# Binding an acidic surface on a CdiI immunity protein

The site on this CdiI immunity protein domain-containing protein, from Cytophagales, is rich in carboxylates, with a loop bearing a tyrosine and an arginine alongside. Such groups are comfortable in water, so a binder must make up for any hydration it takes away. Here that task falls to an 88-residue minibinder.

Target: MSLEEQHPSLFQFFAGYFPEADLDGLTDVEVVADFKKKNPQQVVQETQTALKKIPKEDSVLQEIANEANRYFETTEDAWQWVQMIRVELEK

Starting binder: SEEEAIELARELLEMMRRYGVKPRMSPRLGYYYYFSGPEGVVDEVLELFREGYSAEEVLEILRRMYRIPQQLVPRFEELLERIEEELA

The predicted pose of the binder on its target:
Amino acid sequence: MSLEEQHPSLFQFFAGYFPEADLDGLTDVEVVADFKKKNPQQVVQETQTALKKIPKEDSVLQEIANEANRYFETTEDAWQWVQMIRVELEK
Amino acid sequence: SEEEAIELARELLEMMRRYGVKPRMSPRLGYYYYFSGPEGVVDEVLELFREGYSAEEVLEILRRMYRIPQQLVPRFEELLERIEEELA
């Protein structure tokens, strides 16, 4: 089952805000800040809650990375990236 | 050599397929997607080099046409530099 089907709020977050950020020269921190600026607090909180539920499983993490136009060689690198995004979103 | 450049350009296509590199959704950038598709990238890249574009310029064209993860950009650049060298 796809990220969009299982975790629609995460799909909107990762697939909506991350894939084109490289053309604008945005860091991941800036992408998260832009998401928080453009969305109501309820949407931000929903996304935070969904991120906390993501298991450390390679198929899930690699699908998130793929939707966000990011690449990580290992499950651990993908996991650390997702955790950094979660922490940044919670600030 | 031209033979080696073609082989390297095929490696580029295989890398795009392996990593699931997708075209960007912009209507302007999508013109090349609709007419060439990913399978046409070998001929397009070789033609750009034959027209005198540098590896850096070809990379930028590809980055605008395709979603290339930043983490993979150095691998794409390395292949493009090798193609450029073989056609020099």

No experiment stands behind the structures or binding outcomes; all are predictions.

In the starting model, binder Arg24, Arg63 and Arg67 face the target's helical stretch around Glu20 and Asp22. Binder Tyr19, Pro69, Gln71 and Leu72 gather around target Tyr71, and binder Arg75 pairs with target Glu73. Each variant is built on the parent, the best design so far, and compared with it.

## The acidic patch and the tyrosine loop

Applied to this binder, R63L+R67W+P69I is predicted to be highly detrimental to binding. In the parent, Arg63 and Arg67 form salt bridges with target Asp22 and Glu20, respectively, while Pro69 rests against the target loop from Asn69 to Tyr71. The variant cannot be placed reliably. Hydrophobic side chains offer carboxylates no compensating charge, which is a plausible cause, though losing the proline may also matter.

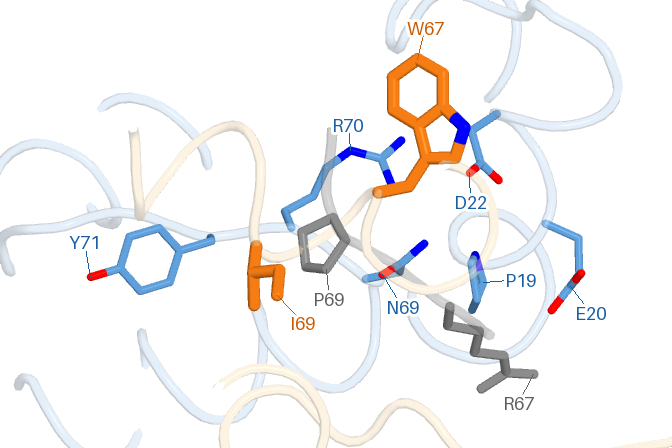
R67W and P69I overlaid on the parent's pose near target Glu20, Asp22 and Tyr71, with old side chains gray, new ones orange and target residues blue. Here and below, any dashes link polar atoms that lie close in one sampled model; the discussion ignores those that don't recur across predictions.

The predicted affinity conferred by I68Q+P69Y+Q71M trails the parent's by a wide margin. Binder Ile68 only grazes the target, but Gln71 lies against target Arg70 and Tyr71 and hydrogen-bonds to the latter's backbone. Methionine cannot reproduce that side-chain bond, and tyrosine is much bulkier than the proline it replaces. No dependable complex emerges to separate these effects.

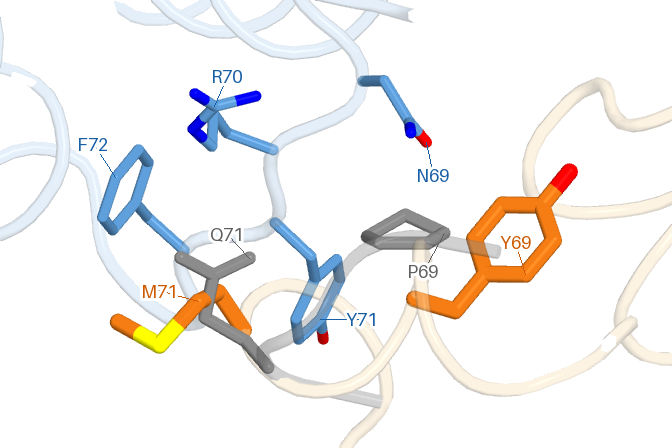
Q71M and P69Y overlaid on the parent's pose beside target Asn69, Arg70 and Tyr71.

The Y19W+I68M+Q71R variant is likely to bind far less avidly than the parent. Binder Tyr19 normally touches target Tyr71, and tryptophan needs more room there. The new arginine would also sit near target Arg70, inviting repulsion. Both explanations are tentative, since the binding mode is unresolved.

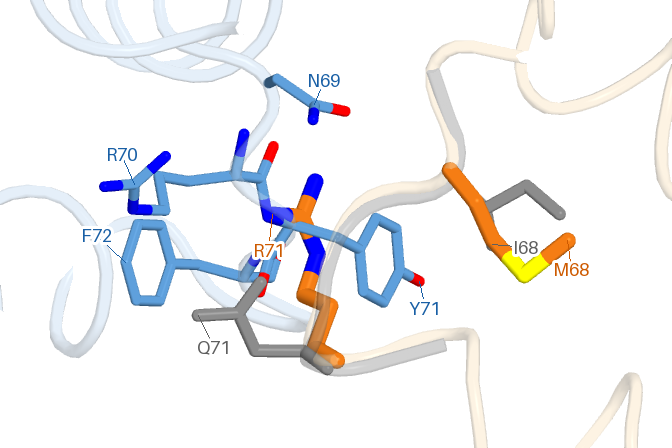
Q71R and I68M superimposed on the parent's pose near target Arg70, Tyr71 and Phe72.

R24Y+P69T+Q71L is predicted to harm binding severely, and yields no trustworthy arrangement. The parent's Arg24 bridges target Glu20 and Asp22 while leaning on Leu23. Tyrosine could supply bulk there, but no charge. The binder also gives up its proline ring and glutamine amide at the tyrosine loop, so both sides of the interface may suffer.

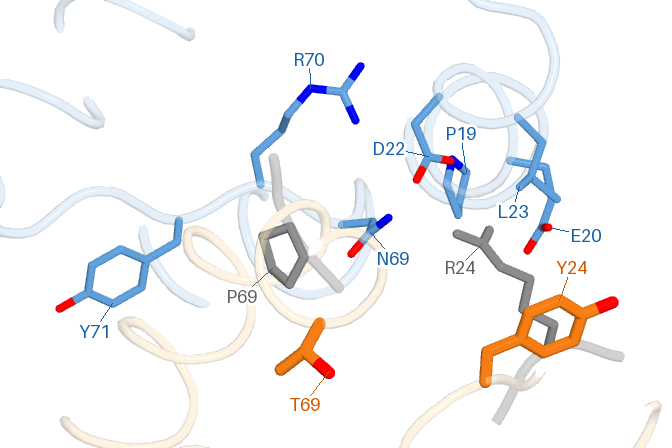
R24Y and P69T overlaid on the parent's pose, with target Glu20, Asp22, Leu23 and Tyr71.

## Opposite target Arg70 and Tyr71

With R63H+Q71E, computed affinity falls below the parent's. Binder His63 touches and hydrogen-bonds to target Asp22, but the arginine's salt bridge and backbone bond to that residue are gone. Binder Glu71 keeps the glutamine's contacts, and Lys22 gains a salt bridge to target Glu67. The shorter, largely neutral histidine looks the likelier liability.

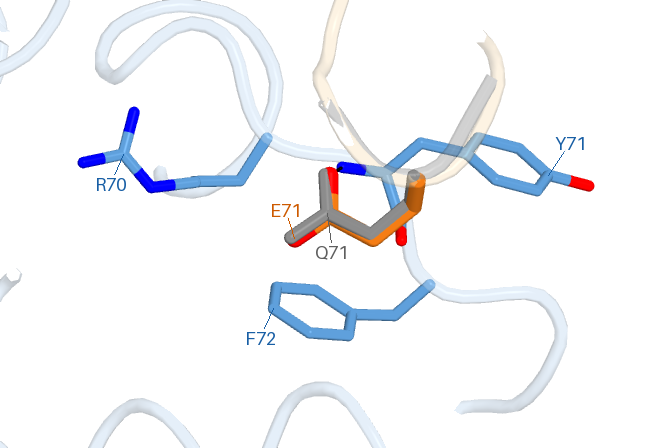
Q71E beside target Arg70, Tyr71 and Phe72.

The Q71E+V73A variant is expected to bind more avidly than the parent. Binder Glu71 retains the bond to the backbone of target Tyr71 and now forms a salt bridge with target Arg70, which binder Gln70 also comes to touch. Position 73 makes no persistent contact as valine or alanine. The new charge pair is an attractive explanation, although an indirect contribution from alanine remains possible. Both replacements enter the parent.

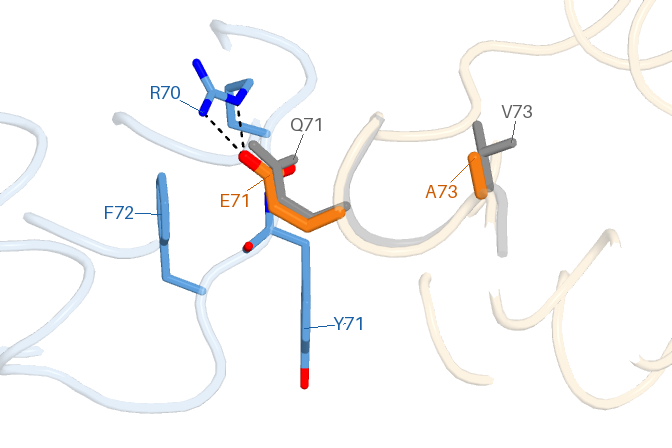
Q71E and V73A, shown with target Arg70, Tyr71 and Phe72.

Applied to this new parent, Y19F+R63N+R75Y is predicted to be very damaging. Phenylalanine preserves the ring that meets target Tyr71, but the other replacements remove the positive partners of target Asp22 and Glu73. The model finds no convincing placement, and I suspect the lost charges more than the missing hydroxyl.

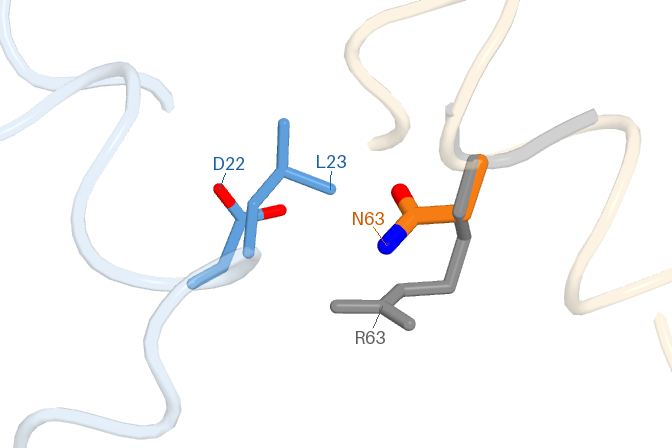
R63N overlaid on the parent's pose near target Asp22 and Leu23.

The modelled affinity of R67G+E71S+L72N lies far below the parent's, with no well-defined complex. Glycine removes the binder side chain that pairs with target Glu20 and lies along Pro19 and Asn69. Serine cannot form the salt bridge to target Arg70, and asparagine puts a polar group where leucine meets target Tyr71. Any of these could be costly.

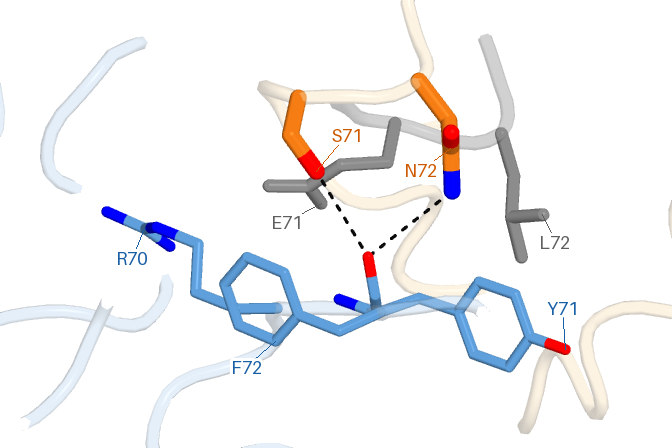
E71S and L72N beside target Arg70, Tyr71 and Phe72.

E14R+K22E+E71R probably binds much less avidly than the parent. Binder Glu14 has no lasting contact, and Lys22 merely brushes target Asn66. Reversing the charge at binder position 71, however, turns an attraction to target Arg70 into a likely repulsion, while the new Glu22 would be near an acidic target helix. The variant's position on the target remains uncertain.

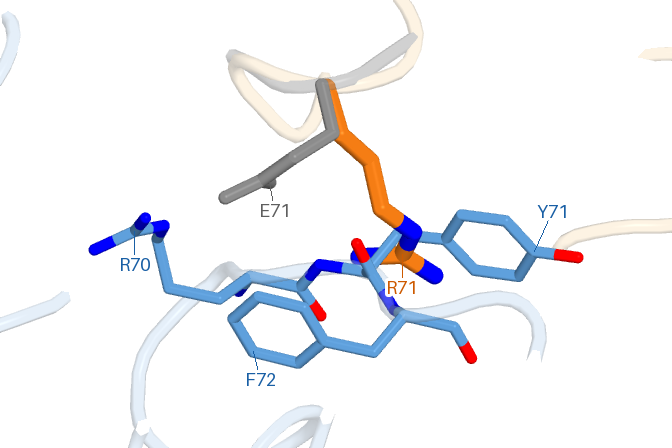
E71R superimposed on the parent's pose near target Arg70, Tyr71 and Phe72.

## The binder's loops and the rim of the site

G20R+F35Y is predicted to be strongly detrimental to binding. Neither Gly20 nor Phe35 of the binder holds a steady contact in the parent, and the variant has no reliable docking geometry. The contacts leave this result unexplained.

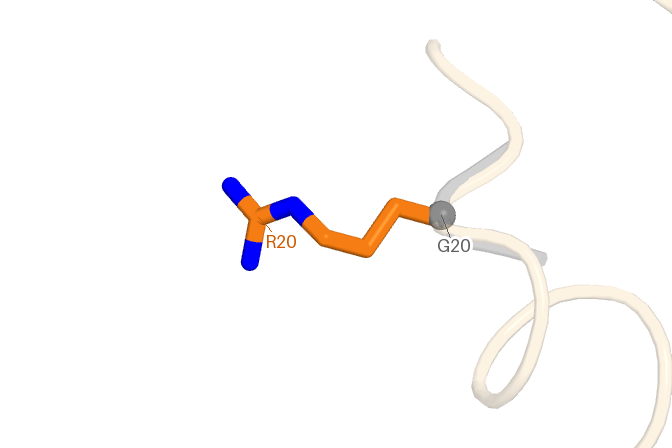
G20R overlaid on the parent's pose, with no target residue close enough to draw.

For R63K+R67M+P69Q, predicted affinity falls well short of the parent's, and the complex is poorly defined. Lysine keeps a charge for target Asp22, though with less reach than arginine. Methionine leaves target Glu20 without one of its partners, and glutamine replaces the compact ring against the target's tyrosine loop. With all this changing together, lysine itself cannot be judged.

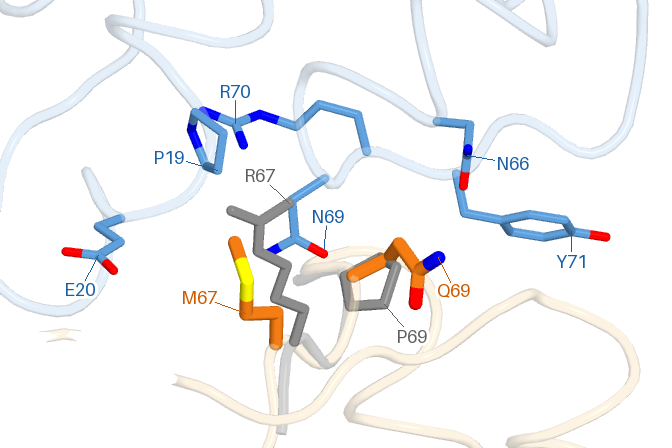
P69Q and R67M near target Pro19, Glu20, Asn69, Arg70 and Tyr71.

The Y19M+R63L+Q70Y variant is likely to hold the target far more weakly than the parent does. It removes an aromatic neighbor of target Tyr71 and the binder's Arg63 bridge to target Asp22. Tyrosine could in principle stack on target Arg70, where binder Gln70 lies, but no credible pose supports that idea.

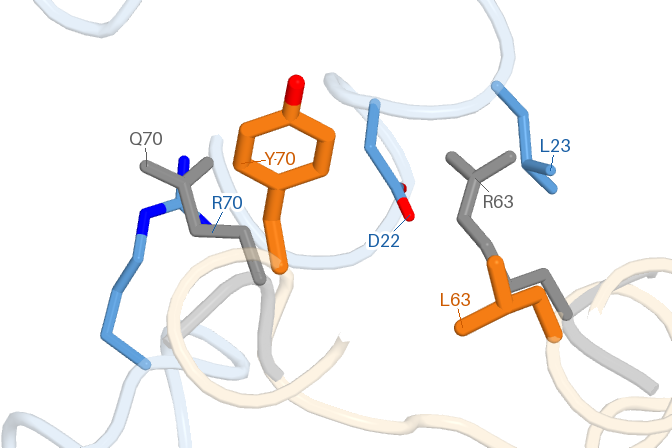
Q70Y and R63L with target Asp22, Leu23 and Arg70.

Applied to the parent, E4R+G20R+E71Q is predicted to benefit binding. Binder Arg20, where glycine made no steady contact, forms a salt bridge with target Glu63 and rests against Asn66. Binder Lys22 pairs with target Glu67, and Arg24 settles against target Glu20, while Arg4 stays clear of the interface. The restored Gln71 keeps the backbone bond to target Tyr71, although both it and binder Gln70 lose touch with target Arg70.

Engaging the acidic helix plausibly outweighs that loss. G20R also appeared in the unfavorable pairing with F35Y, so either that tyrosine was responsible or the arginine depends on its context. All three replacements are carried forward.

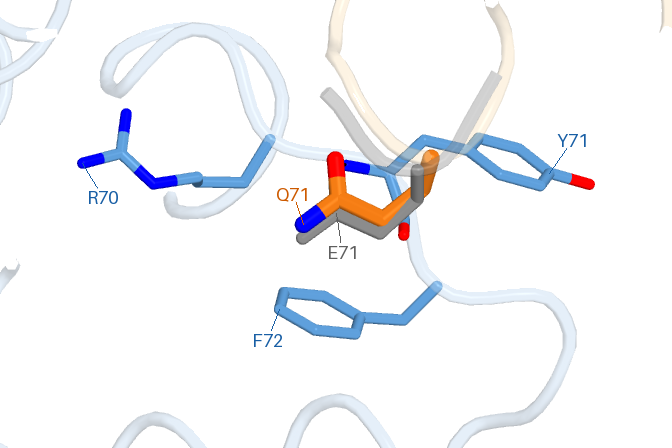
E71Q beside target Arg70, Tyr71 and Phe72.

## Around target Glu20 and Asp22

The computed affinity of K22S+R24V+R75V is greatly reduced relative to this parent. Binder Lys22 pairs with target Glu67, Arg24 with target Glu20 and Asp22, and Arg75 with target Glu73. These small, neutral replacements can sustain none of those bridges, which may be why the variant finds no secure position.

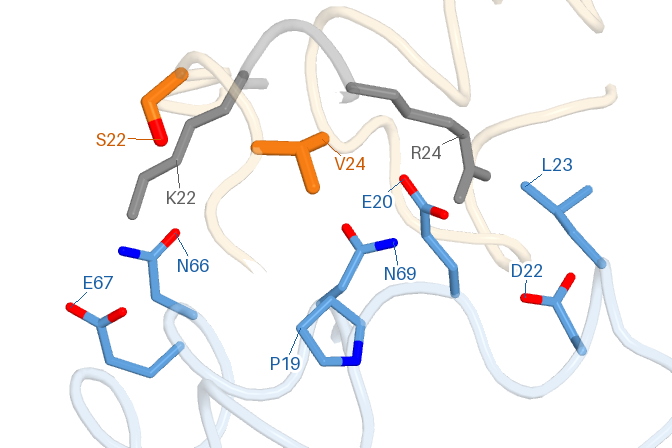
R24V and K22S near target Glu20, Asp22, Leu23, Asn66 and Glu67.

R63Q+R67I+I68L is expected to bind much less avidly than the parent, and its placement is unreliable. Exchanging the marginal binder Ile68 for leucine looks mild. More suspect is the neutralization of the arginines facing target Asp22 and Glu20: glutamine can donate hydrogen bonds but carries no charge, and isoleucine does neither.

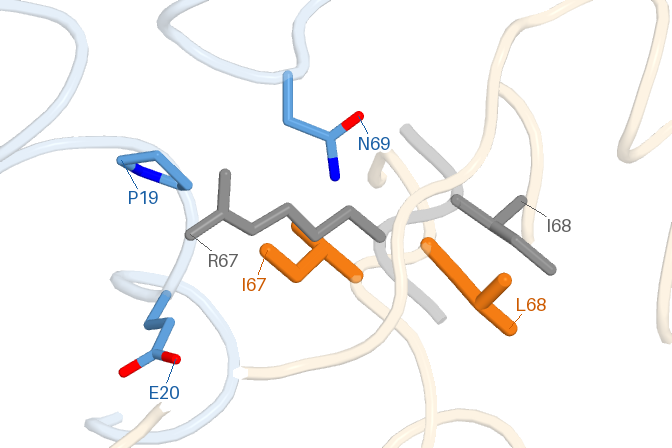
R67I and I68L beside target Pro19, Glu20 and Asn69.

R24N+I68P+Q71E is predicted to impair binding badly, leaving the complex unresolved. Besides its salt bridges, the parent's Arg24 hydrogen-bonds to the backbone of target Pro19, and a short, neutral asparagine is unlikely to span that network. Proline may also distort the binder loop. Glu71 served in an earlier parent, making it a less obvious culprit.

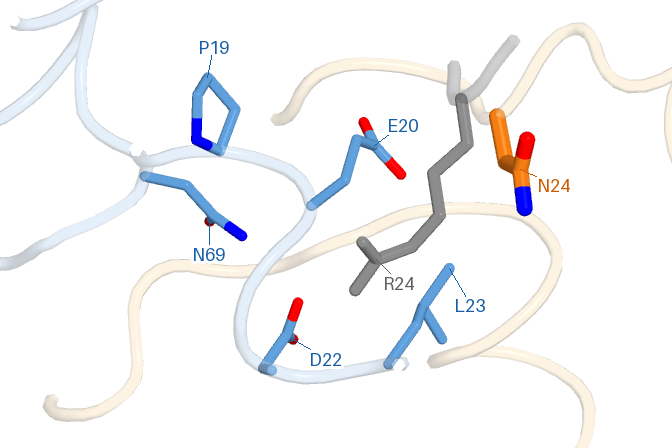
R24N overlaid on the parent's pose near target Pro19, Glu20, Asp22 and Leu23.

## The periphery and the acidic helices

The predicted affinity conferred by M25K+L29Y+P38I exceeds the parent's. Binder residue 25 only skims target Glu20, whether methionine or lysine, and positions 29 and 38 make no sustained contact before or after. Direct contacts therefore do not explain the gain, though added positive charge or a better-supported fold might. This variant becomes the parent.

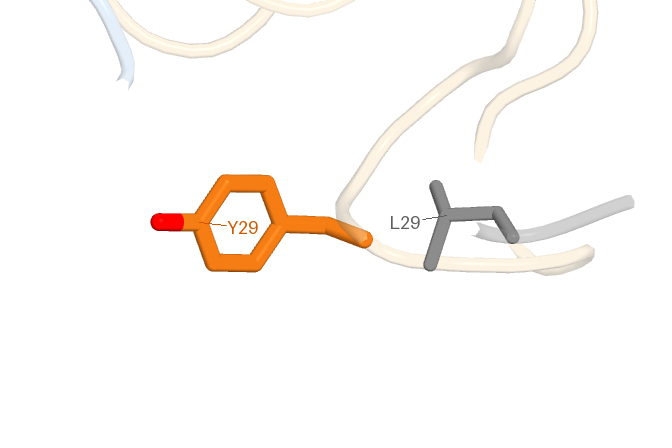
L29Y, with the old binder laid onto the new pose and no target residue near enough to draw.

The R20I+R67I+Q71L variant is likely to bind far less avidly than its parent. It removes the binder's bridges from Arg20 to target Glu63 and from Arg67 to target Glu20, along with the amide that bonds to the backbone of target Tyr71. No convincing pose results, suggesting that hydrocarbon is a poor substitute for these polar contacts.

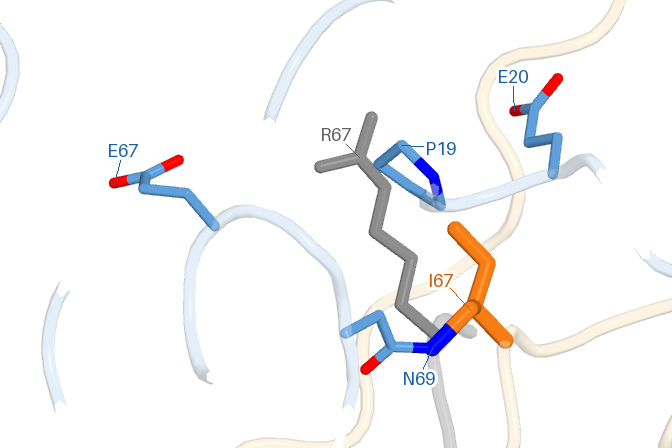
R67I near target Pro19, Glu20, Glu67 and Asn69.

Applied to the parent, R20E+R24G+R64V is predicted to be sharply detrimental. None of the new residues keeps a steady contact, whereas binder Arg20 engaged target Glu63, Arg24 held the patch around target Glu20, and Arg64 grazed target Leu23. The binder shifts, bringing its Arg63, Gln70 and Gln71 against target Leu23, Asp22 and Arg70, respectively. Meanwhile, binder Lys22, Arg28 and Arg67 lose their bridges to target Glu67, Asp24 and Glu20. The replaced arginines seem to help position their neighbors.

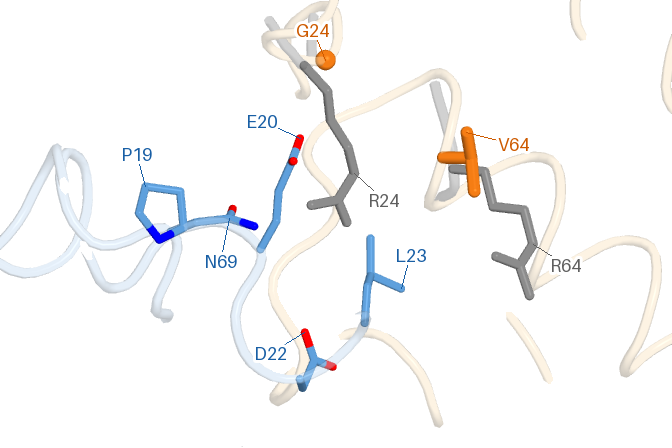
R24G and R64V near target Pro19, Glu20, Asp22 and Leu23.

## What the target asks of a binder

The best design is the M25K+L29Y+P38I variant, which differs from the start by E4R+G20R+M25K+L29Y+P38I+V73A. It is predicted to bind far better than the starting binder, through a confidently modelled interface.

Final binder: SEERAIELARELLEMMRRYRVKPRKSPRYGYYYYFSGIEGVVDEVLELFREGYSAEEVLEILRRMYRIPQQLAPRFEELLERIEEELA

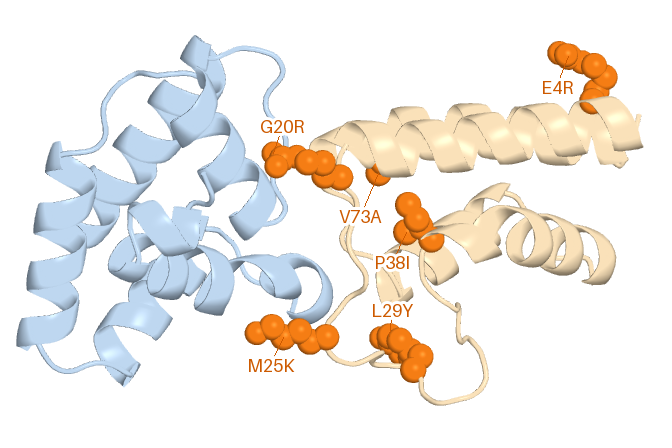
The final complex, with the target pale blue, the binder pale orange and side chains that differ from the start as orange spheres.

The predictions favor long, positive side chains facing the target's carboxylates. Binder Arg24, Arg63 and Arg67 serve target Glu20 and Asp22. Binder Arg20 and Lys22 extend the interface to target Glu63 and Glu67, while binder Arg28 and Arg75 reach target Asp24 and Glu73.

Around target Tyr71, they favor close packing from the binder's aromatic Tyr19, compact Pro69 and aliphatic Leu72. Binder position 71 suits glutamine or glutamate, either of which can hydrogen-bond to the target backbone; the salt bridge to target Arg70 appears optional.

They argue against trading the salt-bridging arginines for hydrophobic, short or acidic residues, replacing binder Pro69, or putting a positive or hydrophobic side chain at binder position 71. Because replacements always came in groups, these preferences are firmer as an overall pattern than at any single position.